Mutating a minibinder against a cyanobacterial DUF5648 protein

The target was a DUF5648 domain-containing protein from unclassified Cyanobacteriota, and the sequence used may be just one domain of it. The site combined an N-terminal strand open to backbone pairing, a largely hydrophobic patch beside it and the C-terminal tail.

Target sequence: MSIITPVYEYYAETPIWRYQYSPSPDIGEGWKRSGVAFFAFGSGEPNTVPVYRFFAKDPWRYYYSTNSTPPQGWLQDGPAFYAYKAQPASGSIPLYQYSAQNPWRYQYSLKDDLVSSGKAPGWTFEDAAFYIFDATPAV

Starting minibinder, 69 residues: RFETLIEAHNEIVEEVGVDNVLPLEIQEATKDEDGTVSTLKVLFKLKDGRKIVVDIDFVTQEFTYEIIN

All structures and binding outcomes described here came from computation, not measurement.

At the start, the binder's first helix laid F2 against target I93 and L110, and L5, I6 and H9 around target F39. Binder V18 met target Y8 and P25 from a loop, while L24 and I26, in the binder's first strand, made backbone hydrogen bonds with target I4 and S2. Each round mutated the parent, meaning the best design so far, and was compared with it.

1. I6F/I26F gave a poorer predicted binder. In the parent, I6 rested on target V36 and F39, and I26 on target I4 and F133. The mutant could not be placed reliably, so its contacts were unknown, but rigid rings may have been too bulky for spaces that held isoleucine.

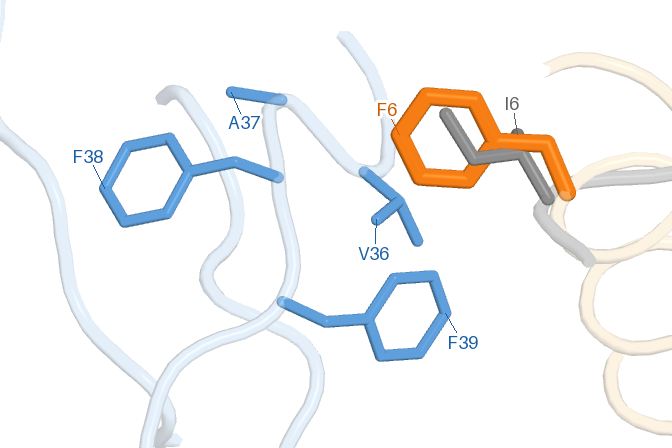
I6F is overlaid on the parent's pose near target V36 and F39, with the old side chain gray, the new one orange and target residues blue. Here and below, any dashes link polar atoms that lie close in one sampled model; the text counts only contacts that most of the models share.

2. L5Y/V18R was predicted to be damaging. Binder L5 had touched target F39, and V18 had lain against target Y8 and P25. No dependable pose emerged; larger, more polar side chains plausibly suited these ring surfaces less well.

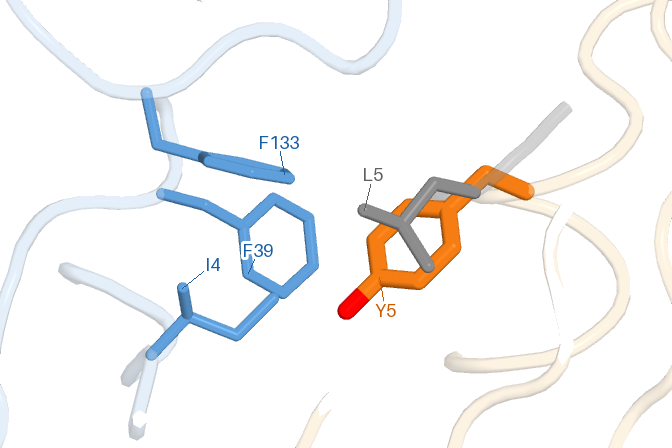
L5Y is superimposed on the parent's pose beside target I4, F39 and F133.

3. With L5W/V18R/I26R, predicted binding was poorer, and the starting design remained the parent. The mutations put a bulky indole at the contact with target F39 and charges at the nonpolar contacts with target P25 and F133. Any of these could have hurt, and the mutant's position was too uncertain to say which.

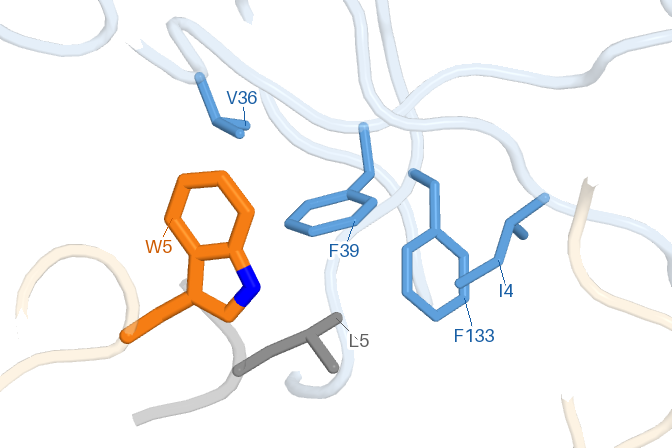
L5W is laid onto the parent's pose among target I4, V36, F39 and F133.

4. F2Y/K31R was predicted to be advantageous and became the parent. Binder Y2 kept phenylalanine's contacts with target I93 and L110 and also reached target F39. Binder K31 had hydrogen-bonded to target S90, which R31 only grazed. The added packing made tyrosine the likelier contributor, although neither mutation was tested alone.

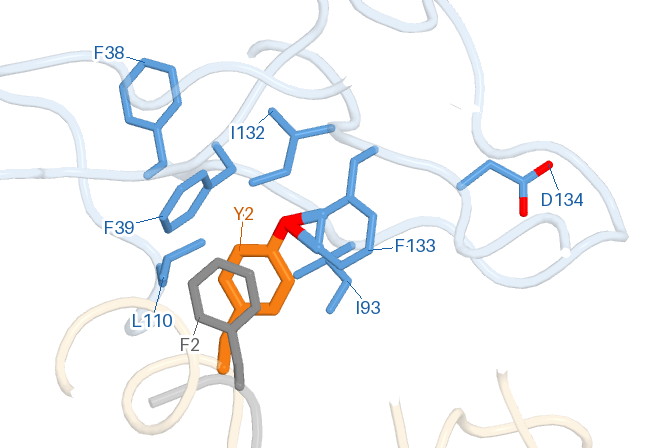
F2Y is shown with target F39, I93, L110 and F133.

5. L24A/I26T made a poorer predicted binder. Both backbone hydrogen bonds to the target strand survived, and T26 added a bond to the backbone of target S2. However, A24 lost leucine's contact with target F39. The extra polar bond apparently did not repay the loss of hydrophobic bulk.

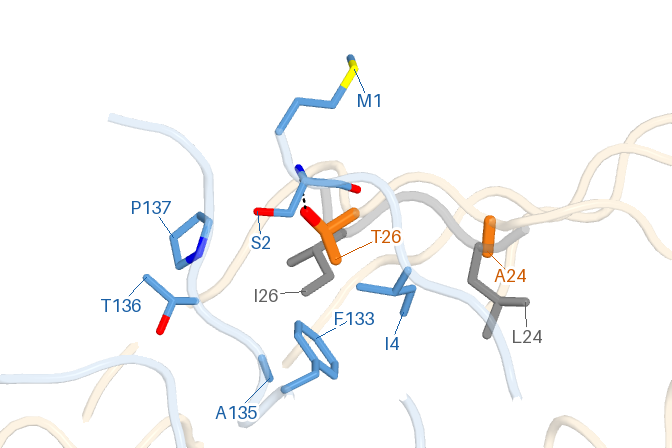
L24A and I26T appear with target S2, I4 and F133.

6. The prediction for L24F/V37L was that it would be damaging. Binder L24 had fitted against target I4 and F39, and V37 against target A135. Both replacements were hydrophobic but larger, so crowding was a possible cause, though there was no trustworthy pose to confirm it.

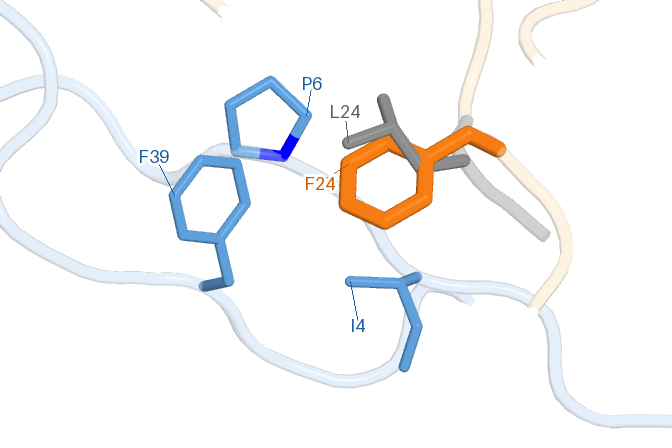
L24F is seen beside target I4, P6 and F39.

7. Y2T/L5W produced a far poorer predicted binder, with no well-defined placement. Binder Y2 had spanned target F39, I93 and L110, while L5 touched target F39 and F133. Threonine was perhaps too short for the first space, or tryptophan too large for the second.

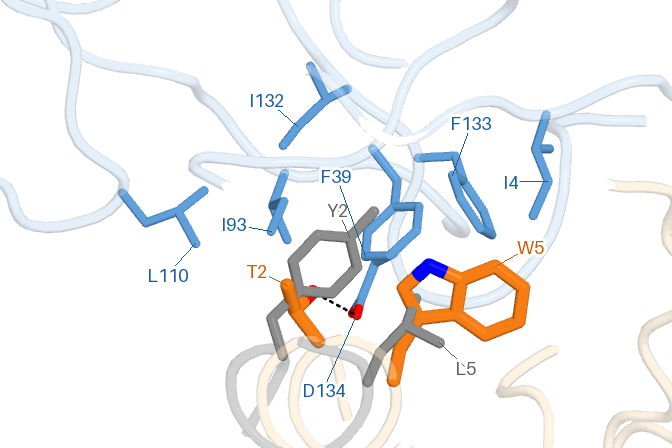
Y2T and L5W are drawn with target F39, I93, L110 and F133.

8. E3R/D19E/E25L was predicted to be damaging. Binder position 3 still had no lasting target contact, position 19 still brushed target P25, and L25 lay on target M1 and I3 as glutamate had. Elsewhere, binder H9 gained a hydrogen bond to target Y8, and binder V37 left target A135. These contacts did not clearly explain the result.

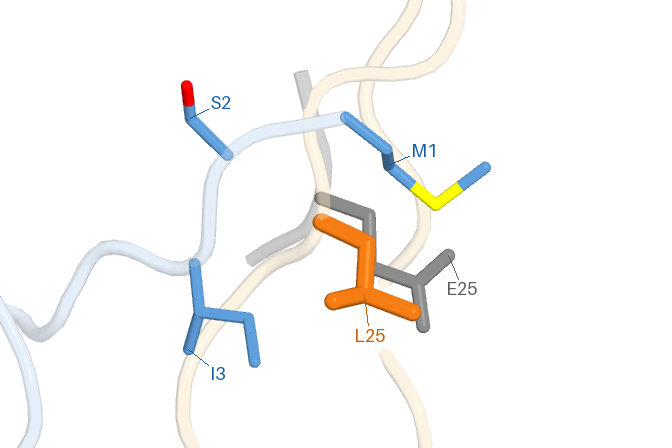
E25L is shown beside target M1, S2 and I3.

9. R1S/V18I yielded a better predicted binder and was carried forward. Binder R1 had made no stable contact, whereas S1 met target P137. I18 kept valine's contacts with target Y8 and P25 and, being a carbon longer, also reached target R33. Binder Y2 and T36 gained contacts with the target's tail, and binder H9 hydrogen-bonded to target Y8, so the benefit may have been spread across the interface.

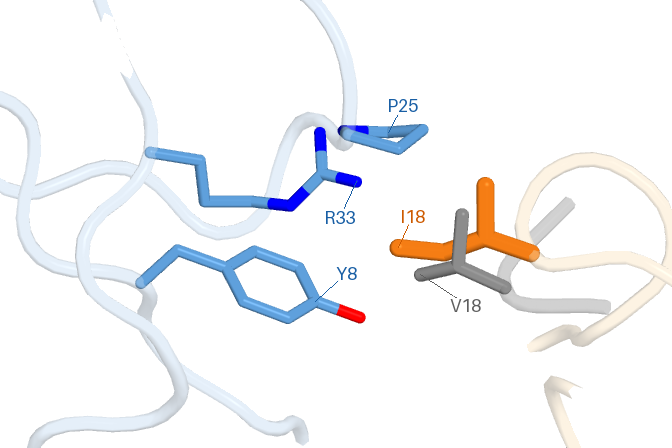
V18I appears with target Y8, P25 and R33.

10. Y2F/L24A was a poorer predicted binder than the new parent. By now, binder Y2 packed broadly and hydrogen-bonded to the backbone of target F39, F133 and A135. F2, which has no hydroxyl, packed less widely and made none of these bonds. A24 kept its backbone pairing with target I4 but stopped packing against target I4 and F39. Either loss could have mattered.

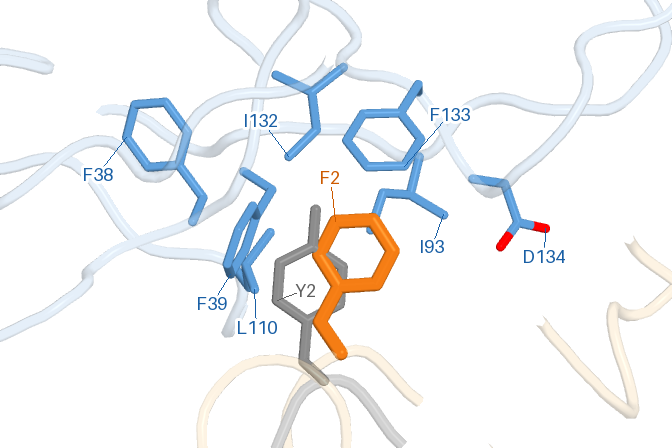
Y2F is pictured among target F39, I93, L110 and F133.

11. I18L/L40I was predicted to be damaging, although it only exchanged isomers. L18 held target Y8 and P25 but lost R33, and position 40, in the binder's second strand, moved from target F133 to A135. Binder L5 also lost target F133. Side-chain branching seemed to matter even at constant size.

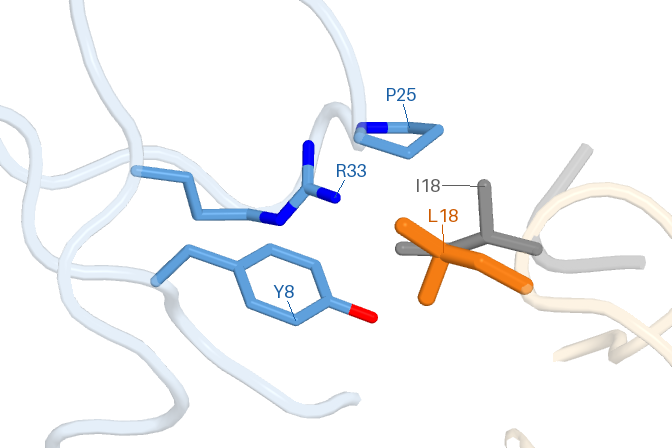
I18L is drawn beside target Y8, P25 and R33.

12. Y2Q/P23E/L24E resulted in a poorer predicted binder, and the pose shifted. Q2 preserved hydrogen bonds to the backbone of target F39 and F133 but lost target L110. E23 met target P25, whereas proline had skimmed the target's N-terminal strand. E24 gave up the pairing with target I4 and moved to target P6 and Y8. A charge at this hydrophobic position may have dislodged the binder's strand.

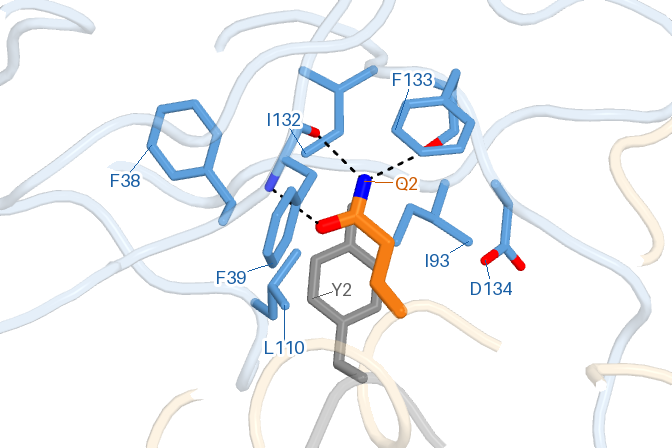
Y2Q is shown with target F39, I93, L110, F133 and D134.

13. L40I/F58V came out as damaging in the prediction. Binder position 40 traded target F133 for T136, and the smaller V58 lost the contact phenylalanine had made with target A135. As in round 11, binder L5 also left target F133, suggesting that covering this ring was valuable.

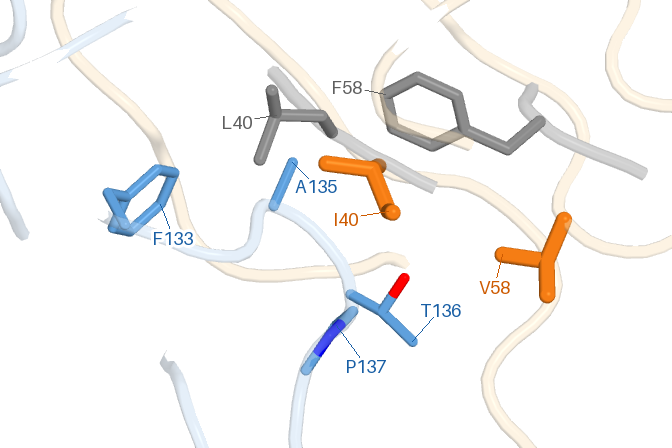
L40I and F58V appear near target F133, A135, T136 and P137.

14. Y2L/V37P/F58Y was predicted to be advantageous and became the parent. L2 gave up tyrosine's hydrogen bonds but still touched target F39, L110 and F133. P37 settled against target A135 and T136, where valine had only brushed the tail. Y58 kept its contact with target A135 and added a hydrogen bond to that residue's backbone. A closer fit to the tail may have outweighed the bonds lost at position 2.

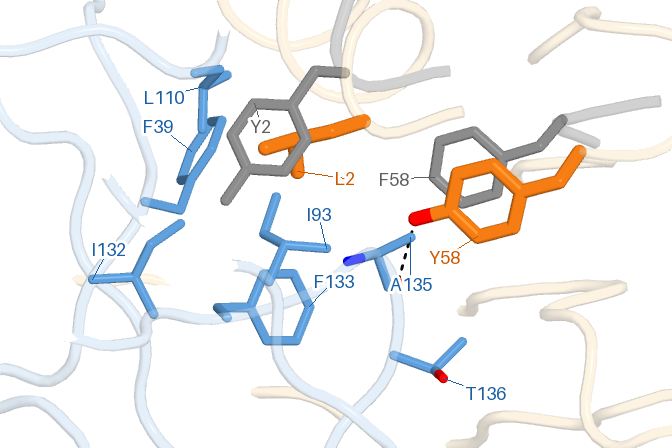
Y2L and F58Y are seen with target F39, L110, F133 and A135.

15. E28S/A29G gave a better predicted binder and was kept. Binder position 28 made no persistent contact before or after, and G29 only skimmed target T136, against which alanine had packed. Meanwhile, binder T39 gained a backbone hydrogen bond to T136, binder L40 packed against it, and binder R31 exchanged a hydrogen bond to it for packing. The effect was probably indirect, perhaps because glycine left room for the tail.

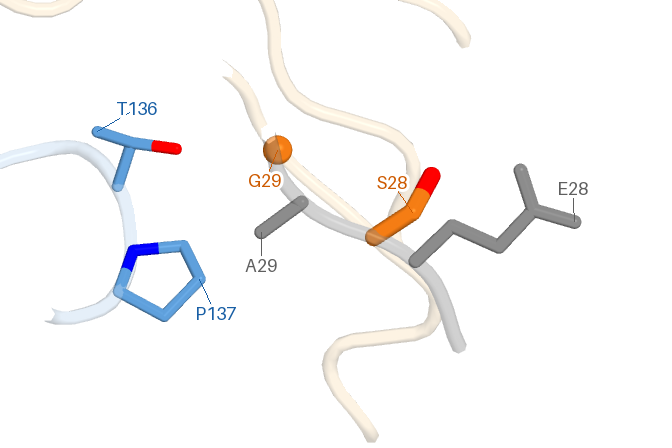
E28S and A29G are shown with target T136 and P137.

16. L5A/R31S was predicted to be severely damaging. Binder L5 had covered target F39 and F133. In this parent, R31 formed a salt bridge with target D134 and hydrogen bonds to the backbone of target T136 and P137. The mutant had no reliable pose. The short replacements probably sustained neither set of contacts, but their effects could not be separated.

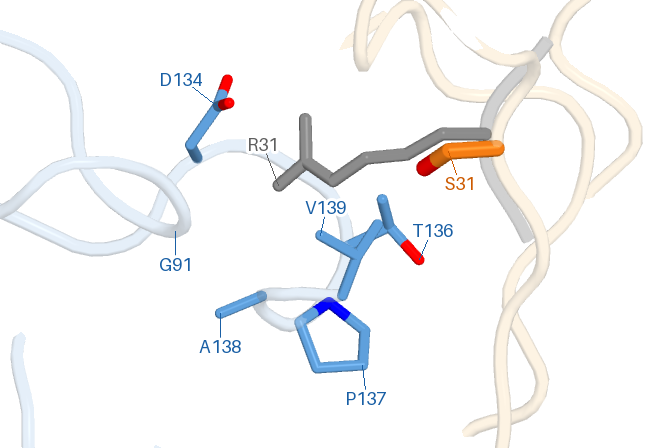
R31S is overlaid on the parent's pose near target D134, T136 and P137.

The best design was that of round 15, a far better predicted binder than the start. It carried R1S/F2L/V18I/E28S/A29G/K31R/V37P/F58Y.

Final sequence: SLETLIEAHNEIVEEVGIDNVLPLEIQSGTRDEDGTPSTLKVLFKLKDGRKIVVDIDYVTQEFTYEIIN

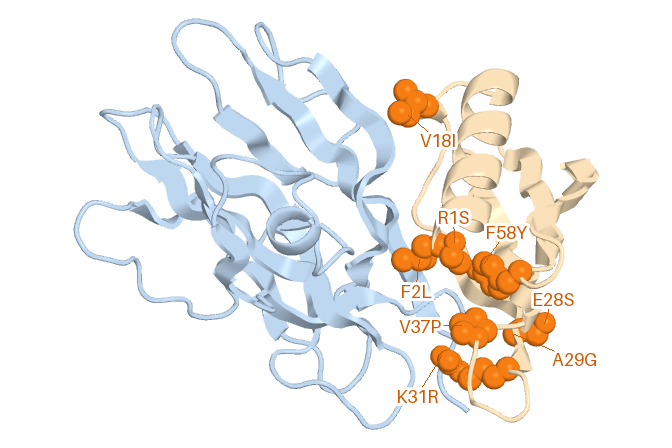
The final complex is shown with the target pale blue, the binder pale orange and side chains that differ from the start as orange spheres.

Because every round combined mutations, the preferences at single positions remained inferences. The predictions favored medium-sized hydrophobic side chains at binder positions 5, 6, 24, 26 and 40, covering target I4, V36, F39 and F133, with positions 24 and 26 also pairing with the target's strand. Binder position 2 accommodated leucine or an aromatic ring against target L110. Around target Y8, the favored design had a hydrogen-bonding histidine at position 9 and isoleucine at 18.

Along the target's tail, the predictions favored binder R31 to meet target D134, Y58 to bond to the backbone, P37 for packing and a small residue at position 29. They argued against designs that added bulky rings or charges at the aliphatic contacts, shortened binder L5 or L24 to alanine, or changed the branching of binder I18 and L40.